Mutations in a nanobody against a Streptomyces winged helix-turn-helix regulator

The target is a winged helix-turn-helix transcriptional regulator from Streptomyces, possibly shown here as a single domain.

Target sequence: MGTLGGVTTAENDPRAPFEQLADDLREQIRSGDIAPGQKLPSVRELTERLGFASATVQKALRVLRGEGWIFTTGRGSFAHDPESPYGGSAPPVTAEQFAELKDQLTALTERVRSLEQRLPEHSGT

Starting nanobody sequence: QVQLQESGGGLVQAGGSLRLSCAASGSNFSRSAMGWYRQAPGKQREFVAISLINAIRYAGSVKGRFTISRDNAKNTVYLQMNSLEPEDTAVYYCNVQHSLRQYWGQGTQVTVSA

Modelled complex:
């Protein structure tokens, strides 16, 4: 049964269900309705909320992950803007990577302070 | 201050039809998922139908009998319920999902008599 007046129905939608869900989530991220870094609902929540089978949800998330619209950690899936000015389509640093960089920066900072204290001619006269 | 106002519930004989409406206000929901859930006495709330931006989904038990539609200019979602059965008796709730938040209406009673 075709759509009259441009309204899409389940009967005349040419897309596979996983494409329907992926397109919907991608548009929400592209538009900013789902902000970068925002946690997406789980597979179970999406299945229950939106009437898609679990395998369909998993496939849609796999597509979005491959496109860079989400990234996944041990804590879940999170929205990502592949056009981000801070890294394009690169995934964000993990909390462990951030902690490691912070430790390295702290150590480097202390080395610089120590070296500056050993340069009396730099301090003055 | 998101508000959802359902209407169109009532009593109908088996085989009859009803059309539910839910008007949303307090934000622009043109890109939101809008849909319907129902809860019969003593049962858990169950999914009925939802309209995504570019997709429509139905529960298997209502497919072919119920039709969801939306009017984005009015921020309104509709549920046309045809060939109603006594098993469709429930409180029907409007649901809007925007920015991953959920909003629920107060519910409208649908009663289908044998």
């Amino acid at each position: 049964m075709g759509t009259l007046g441009g309204v899409t129905t389940a009967e005349n939608d040419p897309r596979a269900p996983f494409e329907q869900l992926a397109d919907d989530l991608r548009e929400q991220i592209r538009s900013g309705d789902i902000a970068p870094g925002q946690k997406l609902p789980s597979v179970r929540e999406l299945t229950e909320r939106l009437g898609f089978a679990s395998a369909t949800v998993q496939k849609a998330l796999r597509v979005l992950r491959g496109e860079g619209w989400i990234f996944t950690t041990g804590r879940g899936s999170f929205a990502h803007d592949p056009e981000s000015p801070y890294g394009g389509s690169a995934p964000p640093v993990t909390a462990e990577q951030f902690a490691e960089l912070k430790d390295q920066l702290t150590a480097l900072t202390e080395r610089v302070r120590s070296l500056e204290q050993r340069l009396p001619e730099h301090s003055g006269t | 201050q998101v508000q959802l106002q359902e209407s169109g519930g009532g009593l109908v004989q088996a085989g009859g039809s009803l059309r539910l409406s839910c008007a949303a206000s307090g934000s622009n929901f043109s890109r939101s998922a809008m849909g319907w859930y129902r809860q019969a006495p003593g049962k858990q709330r169950e999914f009925v139908a939802i309209s995504l931006i570019n997709a429509i989904r139905y529960a298997g038990s209502v497919k072919g009998r119920f039709t969801i539609s939306r009017d984005n200019a009015k921020n309104t979602v509709y549920l046309q319920m045809n060939s109603l059965e006594p098993e469709d008796t429930a409180v029907y709730y409007c649901n809007v999902q925007h920015s991953l938040r959920q909003y629920w209406g107060q519910g409208t009673q649908v009663t289908v008599s044998a």

All the structures and binding effects below are computed predictions, not laboratory measurements. Residues are numbered sequentially along each chain.

Trial 1. In the starting design, binder residues I53 and N54 sit side by side in CDR2. The backbone of I53 hydrogen-bonds to target D24, and that of N54 to target R15. Would the binder bind better or worse after I53H + N54E?

Result: Worse, apparently, and by a wide margin in the prediction. Neither new residue can be placed reliably against the target. E54 brings a negative charge close to acidic D24, which may hurt, but the two mutations cannot be separated. The starting design remains the best design so far.

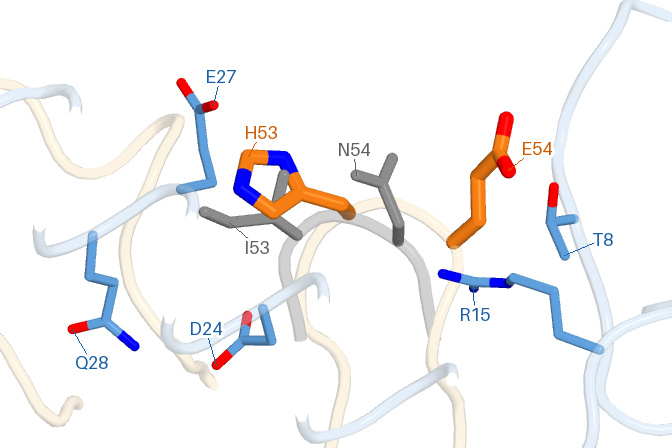
Close-up of I53H and N54E laid onto the earlier design's pose, with old side chains in gray, new ones in orange and target residues T8, R15, D24, E27 and Q28 in blue. Here and below, any dashes link polar atoms that lie close in one sampled model; a bond that most other predictions lack is treated as absent in the text.

Trial 2. Binder residue H98 lies in CDR3 and makes no lasting contact with the target. Does H98K strengthen how the binder holds onto the target?

Result: Yes, it is predicted to strengthen binding, and K98 is carried forward. The lysine itself shows no lasting contact in this model, though binder R31 now packs against target E27. A likely reason is general charge attraction, since this side of the target carries acidic D33 and E27.

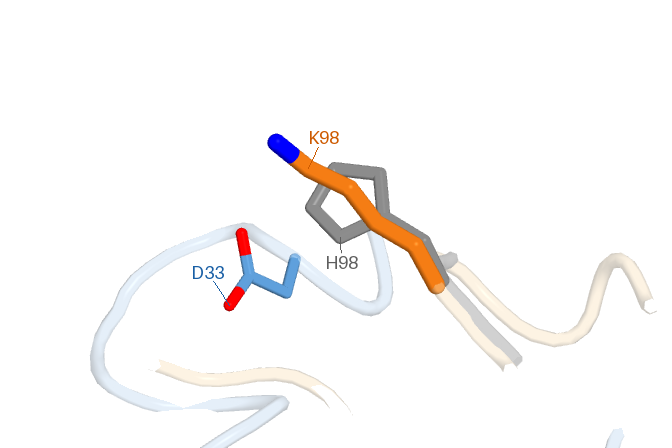
Close-up of H98K with target residue D33.

Trial 3. In the best design so far, I56 in CDR2 only grazes target T8, T9 and A10. Q97 in CDR3 does more: its side chain hydrogen-bonds to the backbone of target R49 and packs against that residue. Could you give me your best estimate of whether I56T + Q97H strengthens, weakens or preserves binding to the target?

Result: Weakens, by this estimate, and severely. The model finds no trustworthy placement for either T56 or H97. Histidine differs from glutamine in shape and may not replace its contacts with R49, but I56T came along too, so the blame cannot be assigned. The best design so far is unchanged.

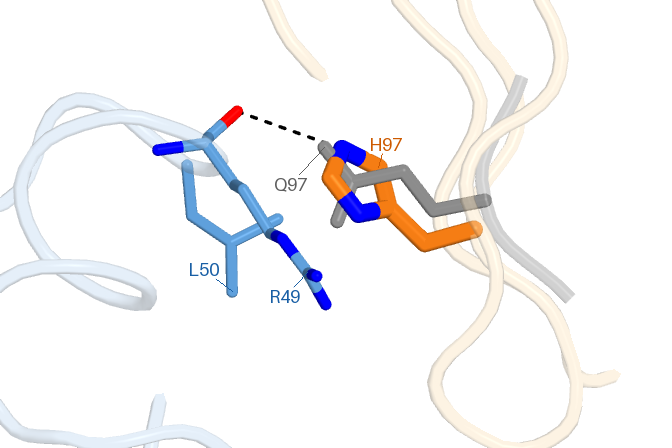
Close-up of Q97H with target residues R49 and L50.

Trial 4. S99 in CDR3 bonds in two ways: its side chain to the backbone of target D33, and its own backbone to target Q38. What would you expect if S99N were applied to the binder and then tested against the target?

Result: Expect roughly unchanged binding, according to the prediction. N99 makes only light contact with D33 and Q38. Binder Y37 gains a hydrogen bond to the backbone of target E48, while R31 loses its packing on E27 and R57 its bond to the backbone of G51. These gains and losses may roughly cancel. S99 stays.

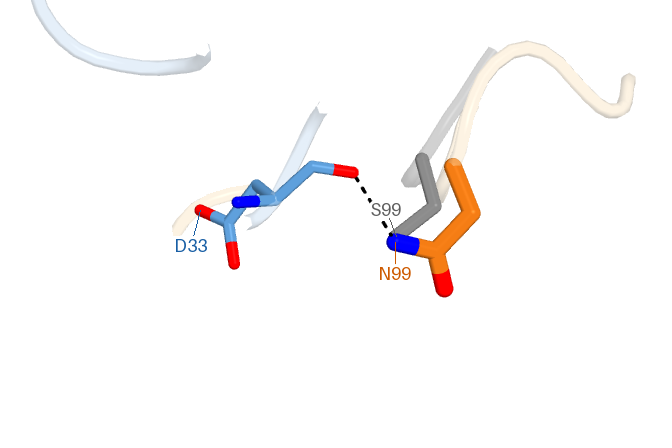
Close-up of S99N with target residue D33.

Trial 5. R57, at the far end of CDR2, hydrogen-bonds through its side chain to the backbone of target G51 and packs on target F52. Would the binder bind better or worse after R57N?

Result: Better, the model predicts, so N57 joins K98 in the best design so far. The asparagine side chain bonds to the backbone of both L50 and G51 and still packs on F52. Its short, neutral amide probably suits this stretch of exposed backbone better than a long charged chain.

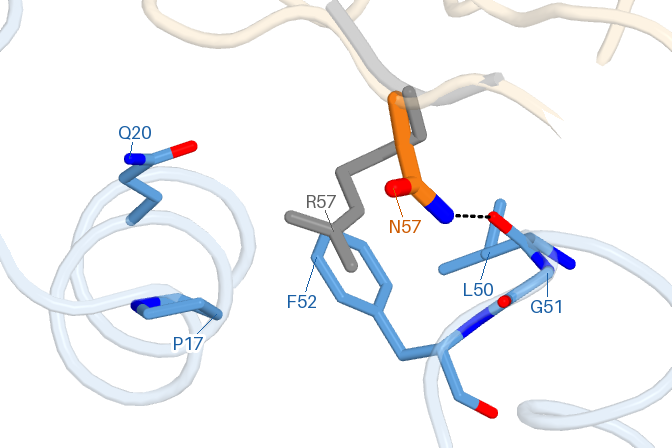
Close-up of R57N with target residues P17, Q20, L50, G51 and F52.

Trial 6. I53 now packs on target E27, and its backbone still hydrogen-bonds to D24. Does I53N strengthen how the binder holds onto the target?

Result: No, predicted binding gets much weaker. The backbone bond to D24 survives, but the packing on E27 is gone. Isoleucine's greasy bulk therefore seems to matter here, although the loss of one contact hardly accounts for so large a drop. I53 is kept.

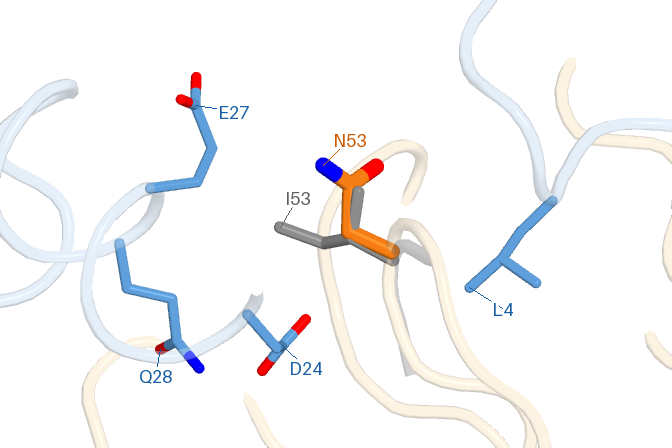
Close-up of I53N with target residues L4, D24, E27 and Q28.

Trial 7. Two CDR2 isoleucines change together. I50 packs on target L50, while I56 lightly touches target A10 and Q20. Could you give me your best estimate of whether I50F + I56P strengthens, weakens or preserves binding to the target?

Result: Weakens, by this estimate, and heavily. Neither F50 nor P56 settles into a reliable position. Phenylalanine is larger than isoleucine and proline stiffens the chain, so either could disturb CDR2; the pair does not reveal which. The best design so far stands.

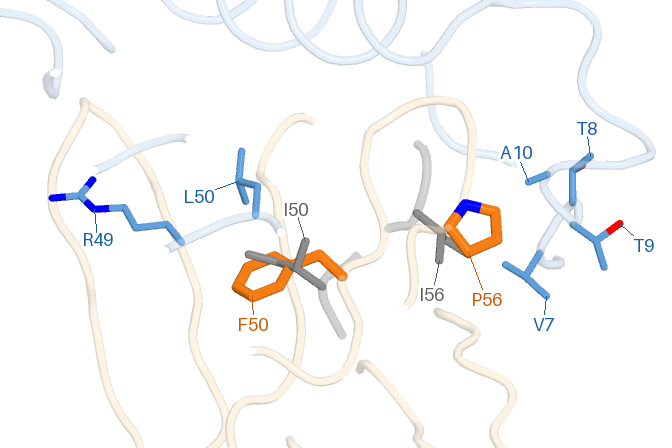
Close-up of I50F and I56P with target residues V7, T8, T9, A10, R49 and L50.

Trial 8. R31 in CDR1 forms salt bridges with target E27 and D33. L100 in CDR3 packs on target I34, Q38 and P41, and its backbone hydrogen-bonds to R49. What would you expect if R31K + L100V were applied to the binder and then tested against the target?

Result: Expect weaker binding, likely, with a plain rather than drastic predicted loss. K31 keeps its charge but only skims E27, S31 and D33. V100 no longer packs on I34, though its other contacts remain, and I53 gains packing on D24. Valine's smaller side chain may cover less of the target, but the share owed to each mutation is unknown. Neither is adopted.

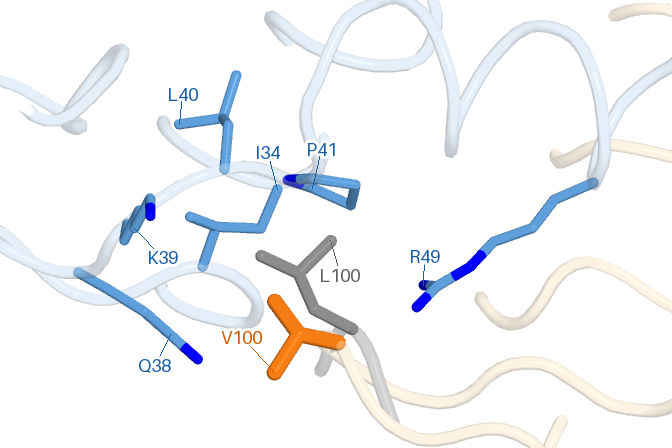
Close-up of L100V with target residues I34, Q38, K39, L40, P41 and R49.

Trial 9. S99 is still held by its side-chain bond to the backbone of D33 and its backbone bond to Q38. Would the binder bind better or worse after S99I?

Result: Worse, apparently, and by a large predicted margin. The whole pose shifts. I99 packs on I34 and P41 and its backbone bonds to R49, but L100 loses its packing on those same two residues, and L52 loses target F52. New hydrogen bonds from N54 to D23, and from Q97 and K98 to R49, do not make up for this. Isoleucine cannot supply serine's side-chain hydrogen bond, which probably contributes. S99 stays.

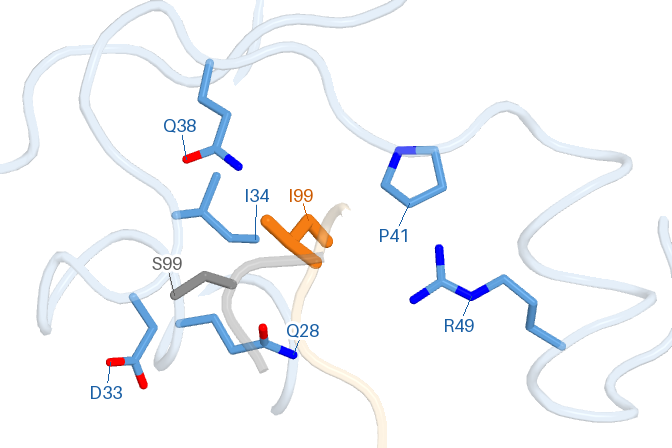
Close-up of S99I with target residues Q28, D33, I34, Q38, P41 and R49.

Trial 10. N57 bonds to the backbone of L50 and G51 and packs on F52. Q102, late in CDR3, packs on R49. Does N57R + Q102E strengthen how the binder holds onto the target?

Result: No, binding gets far weaker in the prediction. R57 still packs on F52 but makes neither backbone bond, while E102 continues to pack on R49. The lost bonds are a reasonable suspect and agree with trial 5, but Q102E may share the blame. N57 and Q102 remain.

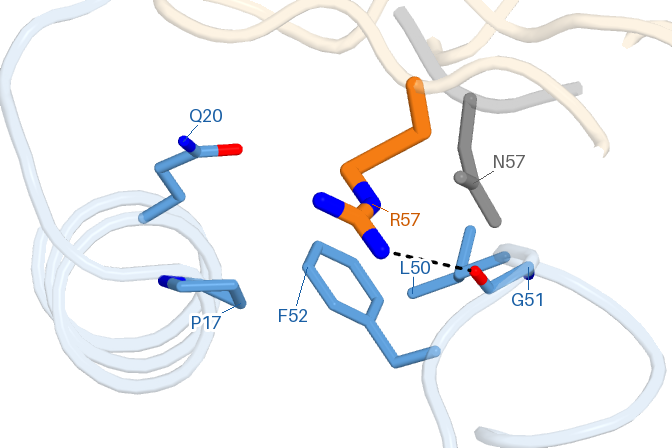
Close-up of N57R with target residues P17, Q20, L50, G51 and F52.

Trial 11. R31 holds its salt bridges to E27 and D33, and the backbone of N54 bonds to R15. Could you give me your best estimate of whether R31L + N54H strengthens, weakens or preserves binding to the target?

Result: Strengthens, by this estimate, so L31 and H54 both enter the best design so far. L31 gives up the salt bridges, and its backbone bonds to Q28. H54 bonds to D24 through both backbone and side chain and packs on it too. I53 also packs on D24, the backbone of A55 bonds to it, and Y37 bonds to the backbone of E48, while L52 loses F52. Histidine, polar and able to carry positive charge, plausibly suits acidic D24, but the gain belongs to the pair.

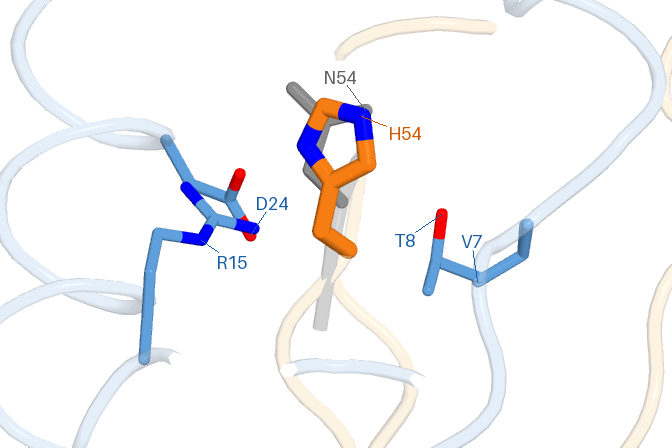
Close-up of N54H with target residues V7, T8, R15 and D24.

Trial 12. A33 in CDR1 just touches target Q28 and L50, and I50 packs on that same L50. What would you expect if A33H + I50Q were applied to the binder and then tested against the target?

Result: Expect much weaker binding, likely, as the model cannot place either new residue dependably. Both mutations put polar groups near greasy L50, which may be a poor match, though their effects cannot be told apart. A33 and I50 stay.

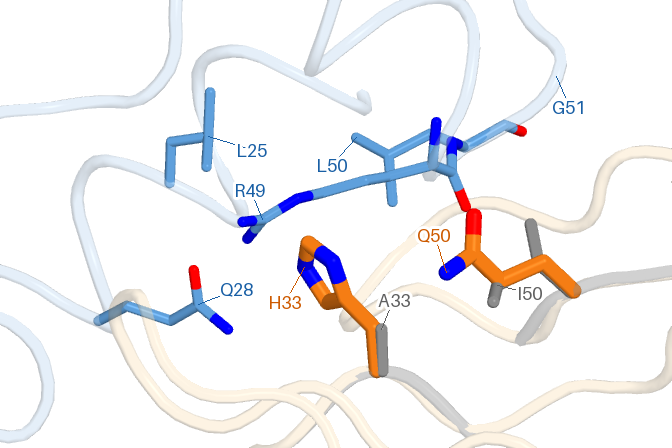
Close-up of A33H and I50Q laid onto the earlier design's pose, with target residues L25, Q28, R49, L50 and G51.

Trial 13. H54 bonds to D24 and packs on it. S99 bonds to D33 and Q38 through its backbone, and to the backbone of D33 through its side chain. Would the binder bind better or worse after H54N + S99F?

Result: Worse, apparently, with a large predicted loss and no dependable position for N54 or F99. Phenylalanine is bulky and cannot make serine's side-chain hydrogen bond, which would fit the result for S99I. Still, H54N may contribute. The best design so far is unchanged.

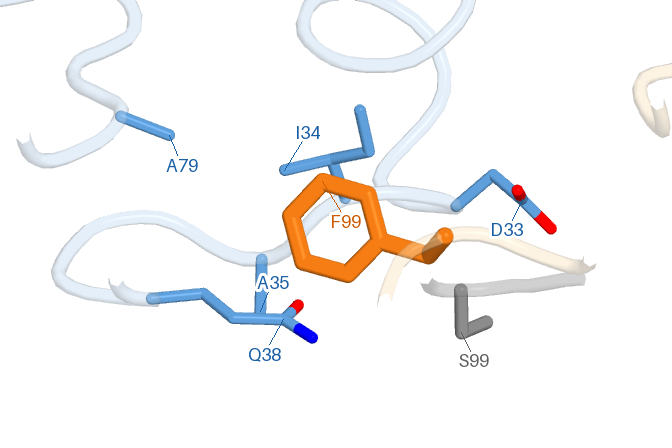
Close-up of S99F laid onto the earlier design's pose, with target residues D33, I34, A35, Q38 and A79.

Trial 14. I50 packs on L50, and N57 bonds to the backbone of L50 and G51 while packing on F52. Does I50V + N57D strengthen how the binder holds onto the target?

Result: No, predicted binding gets far weaker, and neither V50 nor D57 is placed with any certainty. Aspartate is close to asparagine in size but negatively charged and lacks the amide, so it may not replace N57's bonds. The pair alone cannot prove that. Both original residues stay.

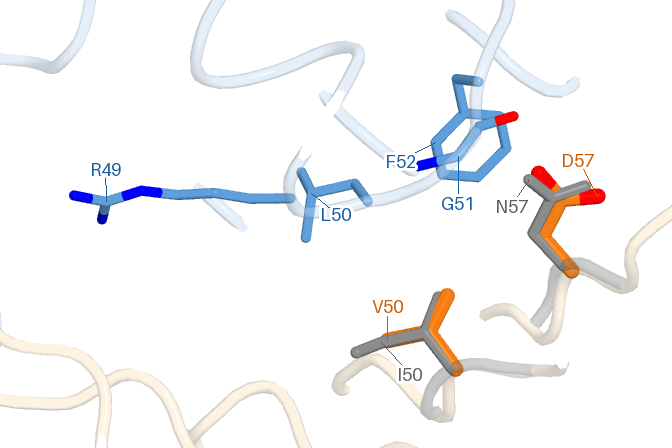
Close-up of I50V and N57D laid onto the earlier design's pose, with target residues R49, L50, G51 and F52.

Trial 15. Two CDR1 positions change. The backbone of L31 bonds to Q28, and A33 still only touches Q28 and L50. Could you give me your best estimate of whether L31F + A33F strengthens, weakens or preserves binding to the target?

Result: Strengthens, by this estimate, and F31 and F33 are carried forward. The pose shifts. F31 keeps the backbone bond and packs on S31 and D33, F33 packs on D24, L25, Q28 and L50, and L52 regains its packing on target F52. Two large aromatic side chains probably cover more of the surface, though the credit is shared.

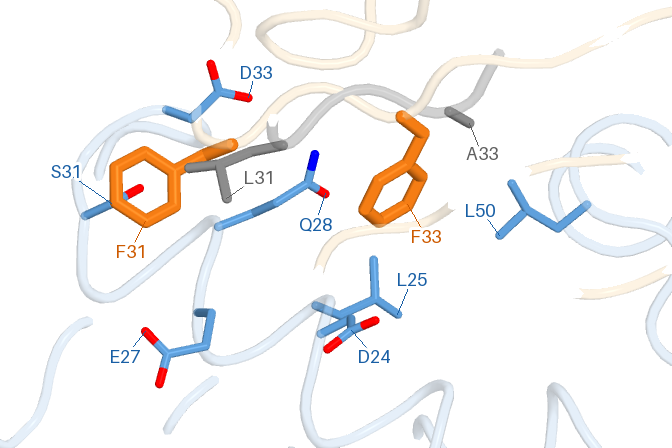
Close-up of L31F and A33F with target residues D24, L25, E27, Q28, S31, D33 and L50.

Trial 16. F31 packs on S31 and D33 with its backbone bonded to Q28, and I56 packs on target G2. What would you expect if F31L + I56V were applied to the binder and then tested against the target?

Result: Expect roughly unchanged binding, by the model's reckoning. L31 packs on E27 and D33 and keeps the Q28 bond, V56 packs on A10 instead of G2, and S99 gains a hydrogen bond to D33. Both mutations exchange one hydrophobic side chain for another, which may explain the small effect. F31 and I56 are retained.

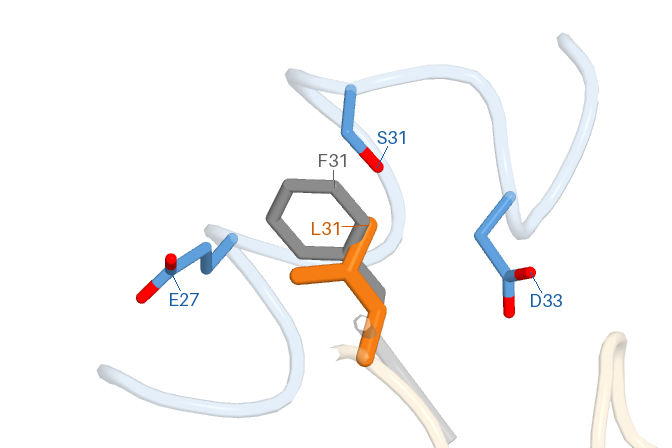
Close-up of F31L with target residues E27, S31 and D33.

Trial 17. Binder residue L52, in the middle of CDR2, packs on target L21, D24 and F52. Would the binder bind better or worse after L52F?

Result: Worse, apparently, and much worse in the prediction. The pose shifts, the new phenylalanine packs only on D24, and Y37 loses its packing on R49. The larger ring probably does not fit where leucine did. L52 stays.

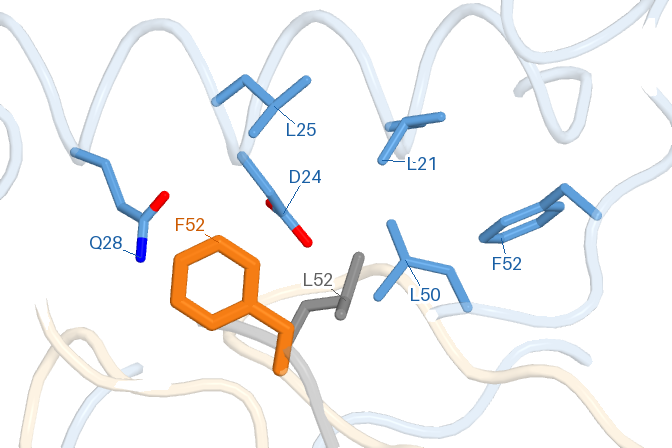
Close-up of L52F with target residues L21, D24, L25, Q28, L50 and F52.

Trial 18. A55 in CDR2 packs on Q20, and its backbone bonds to D24. Does A55T strengthen how the binder holds onto the target?

Result: No, predicted binding stays roughly where it was. T55 keeps both contacts and adds a side-chain hydrogen bond to D24. That residue already has several binder partners, so one more may add little. A55 is kept.

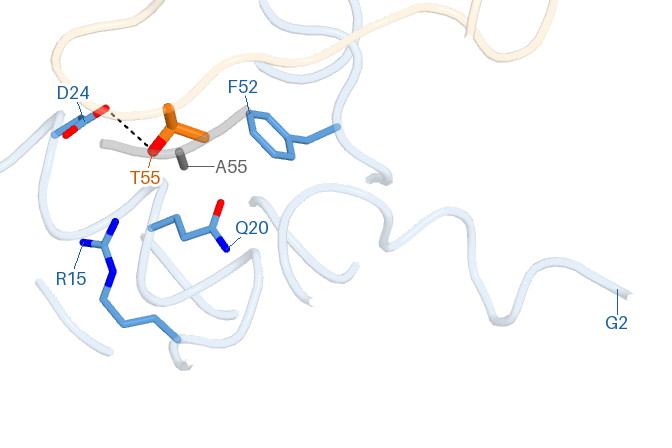
Close-up of A55T with target residues G2, R15, Q20, D24 and F52.

Trial 19. I50 packs on L50, as before. Could you give me your best estimate of whether I50V, made alone, strengthens, weakens or preserves binding to the target?

Result: Preserves it, by this estimate. V50 still packs on L50, although Q97 loses its hydrogen bond to the backbone of R49. Valine is only slightly smaller and equally hydrophobic. This also hints that N57D did most of the harm in trial 14, though the surrounding design has changed since. I50 stays.

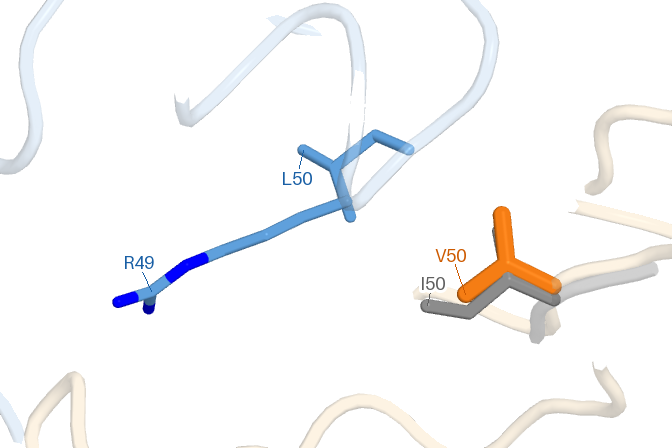
Close-up of I50V with target residues R49 and L50.

The overall best is therefore the design from trial 15, carrying R31F, A33F, N54H, R57N and H98K. It is predicted to bind far better than the starting design, and in its model K98 now forms a salt bridge with D33.

Final nanobody sequence: QVQLQESGGGLVQAGGSLRLSCAASGSNFSFSFMGWYRQAPGKQREFVAISLIHAINYAGSVKGRFTISRDNAKNTVYLQMNSLEPEDTAVYYCNVQKSLRQYWGQGTQVTVSA

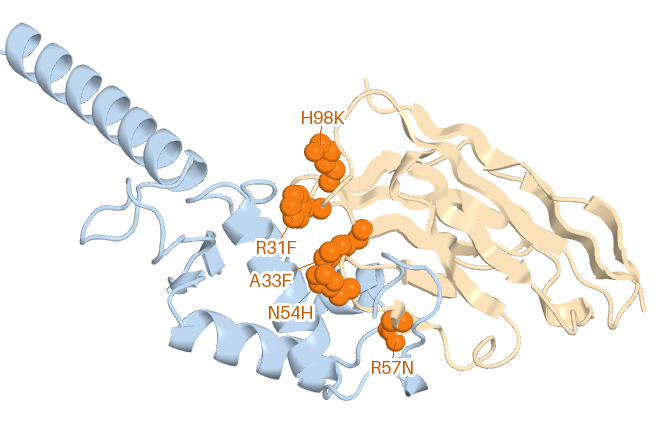
The whole final complex, with the target in pale blue, the binder in pale orange and the side chains that differ from the start as orange spheres.

What does this target want from a binder? The predictions favor hydrophobic side chains in CDR1: phenylalanine at 31 and 33, with leucine at 31 probably close behind. In CDR2 they favor isoleucine or valine at 50 to meet L50, leucine rather than phenylalanine at 52, and isoleucine at 53, where asparagine alone is very costly. Histidine at 54 appears to suit acidic D24, though it was gained alongside another mutation. Position 55 accepts alanine or threonine, and 56 seems to accept valine.

Asparagine at 57 is well supported, since it reaches the backbone of L50 and G51; arginine looks inferior there, and aspartate is suspect. In CDR3, the predictions favor lysine at 98 near D33 and a small polar residue at 99. Serine and asparagine score alike there, while isoleucine is harmful and phenylalanine probably is too. Glutamine at 97 and 102 and leucine at 100 are best left alone, although their replacements were tried only in pairs. Above all, avoid bulk where the fit is close, and avoid losing the side chains that bond to the target's backbone.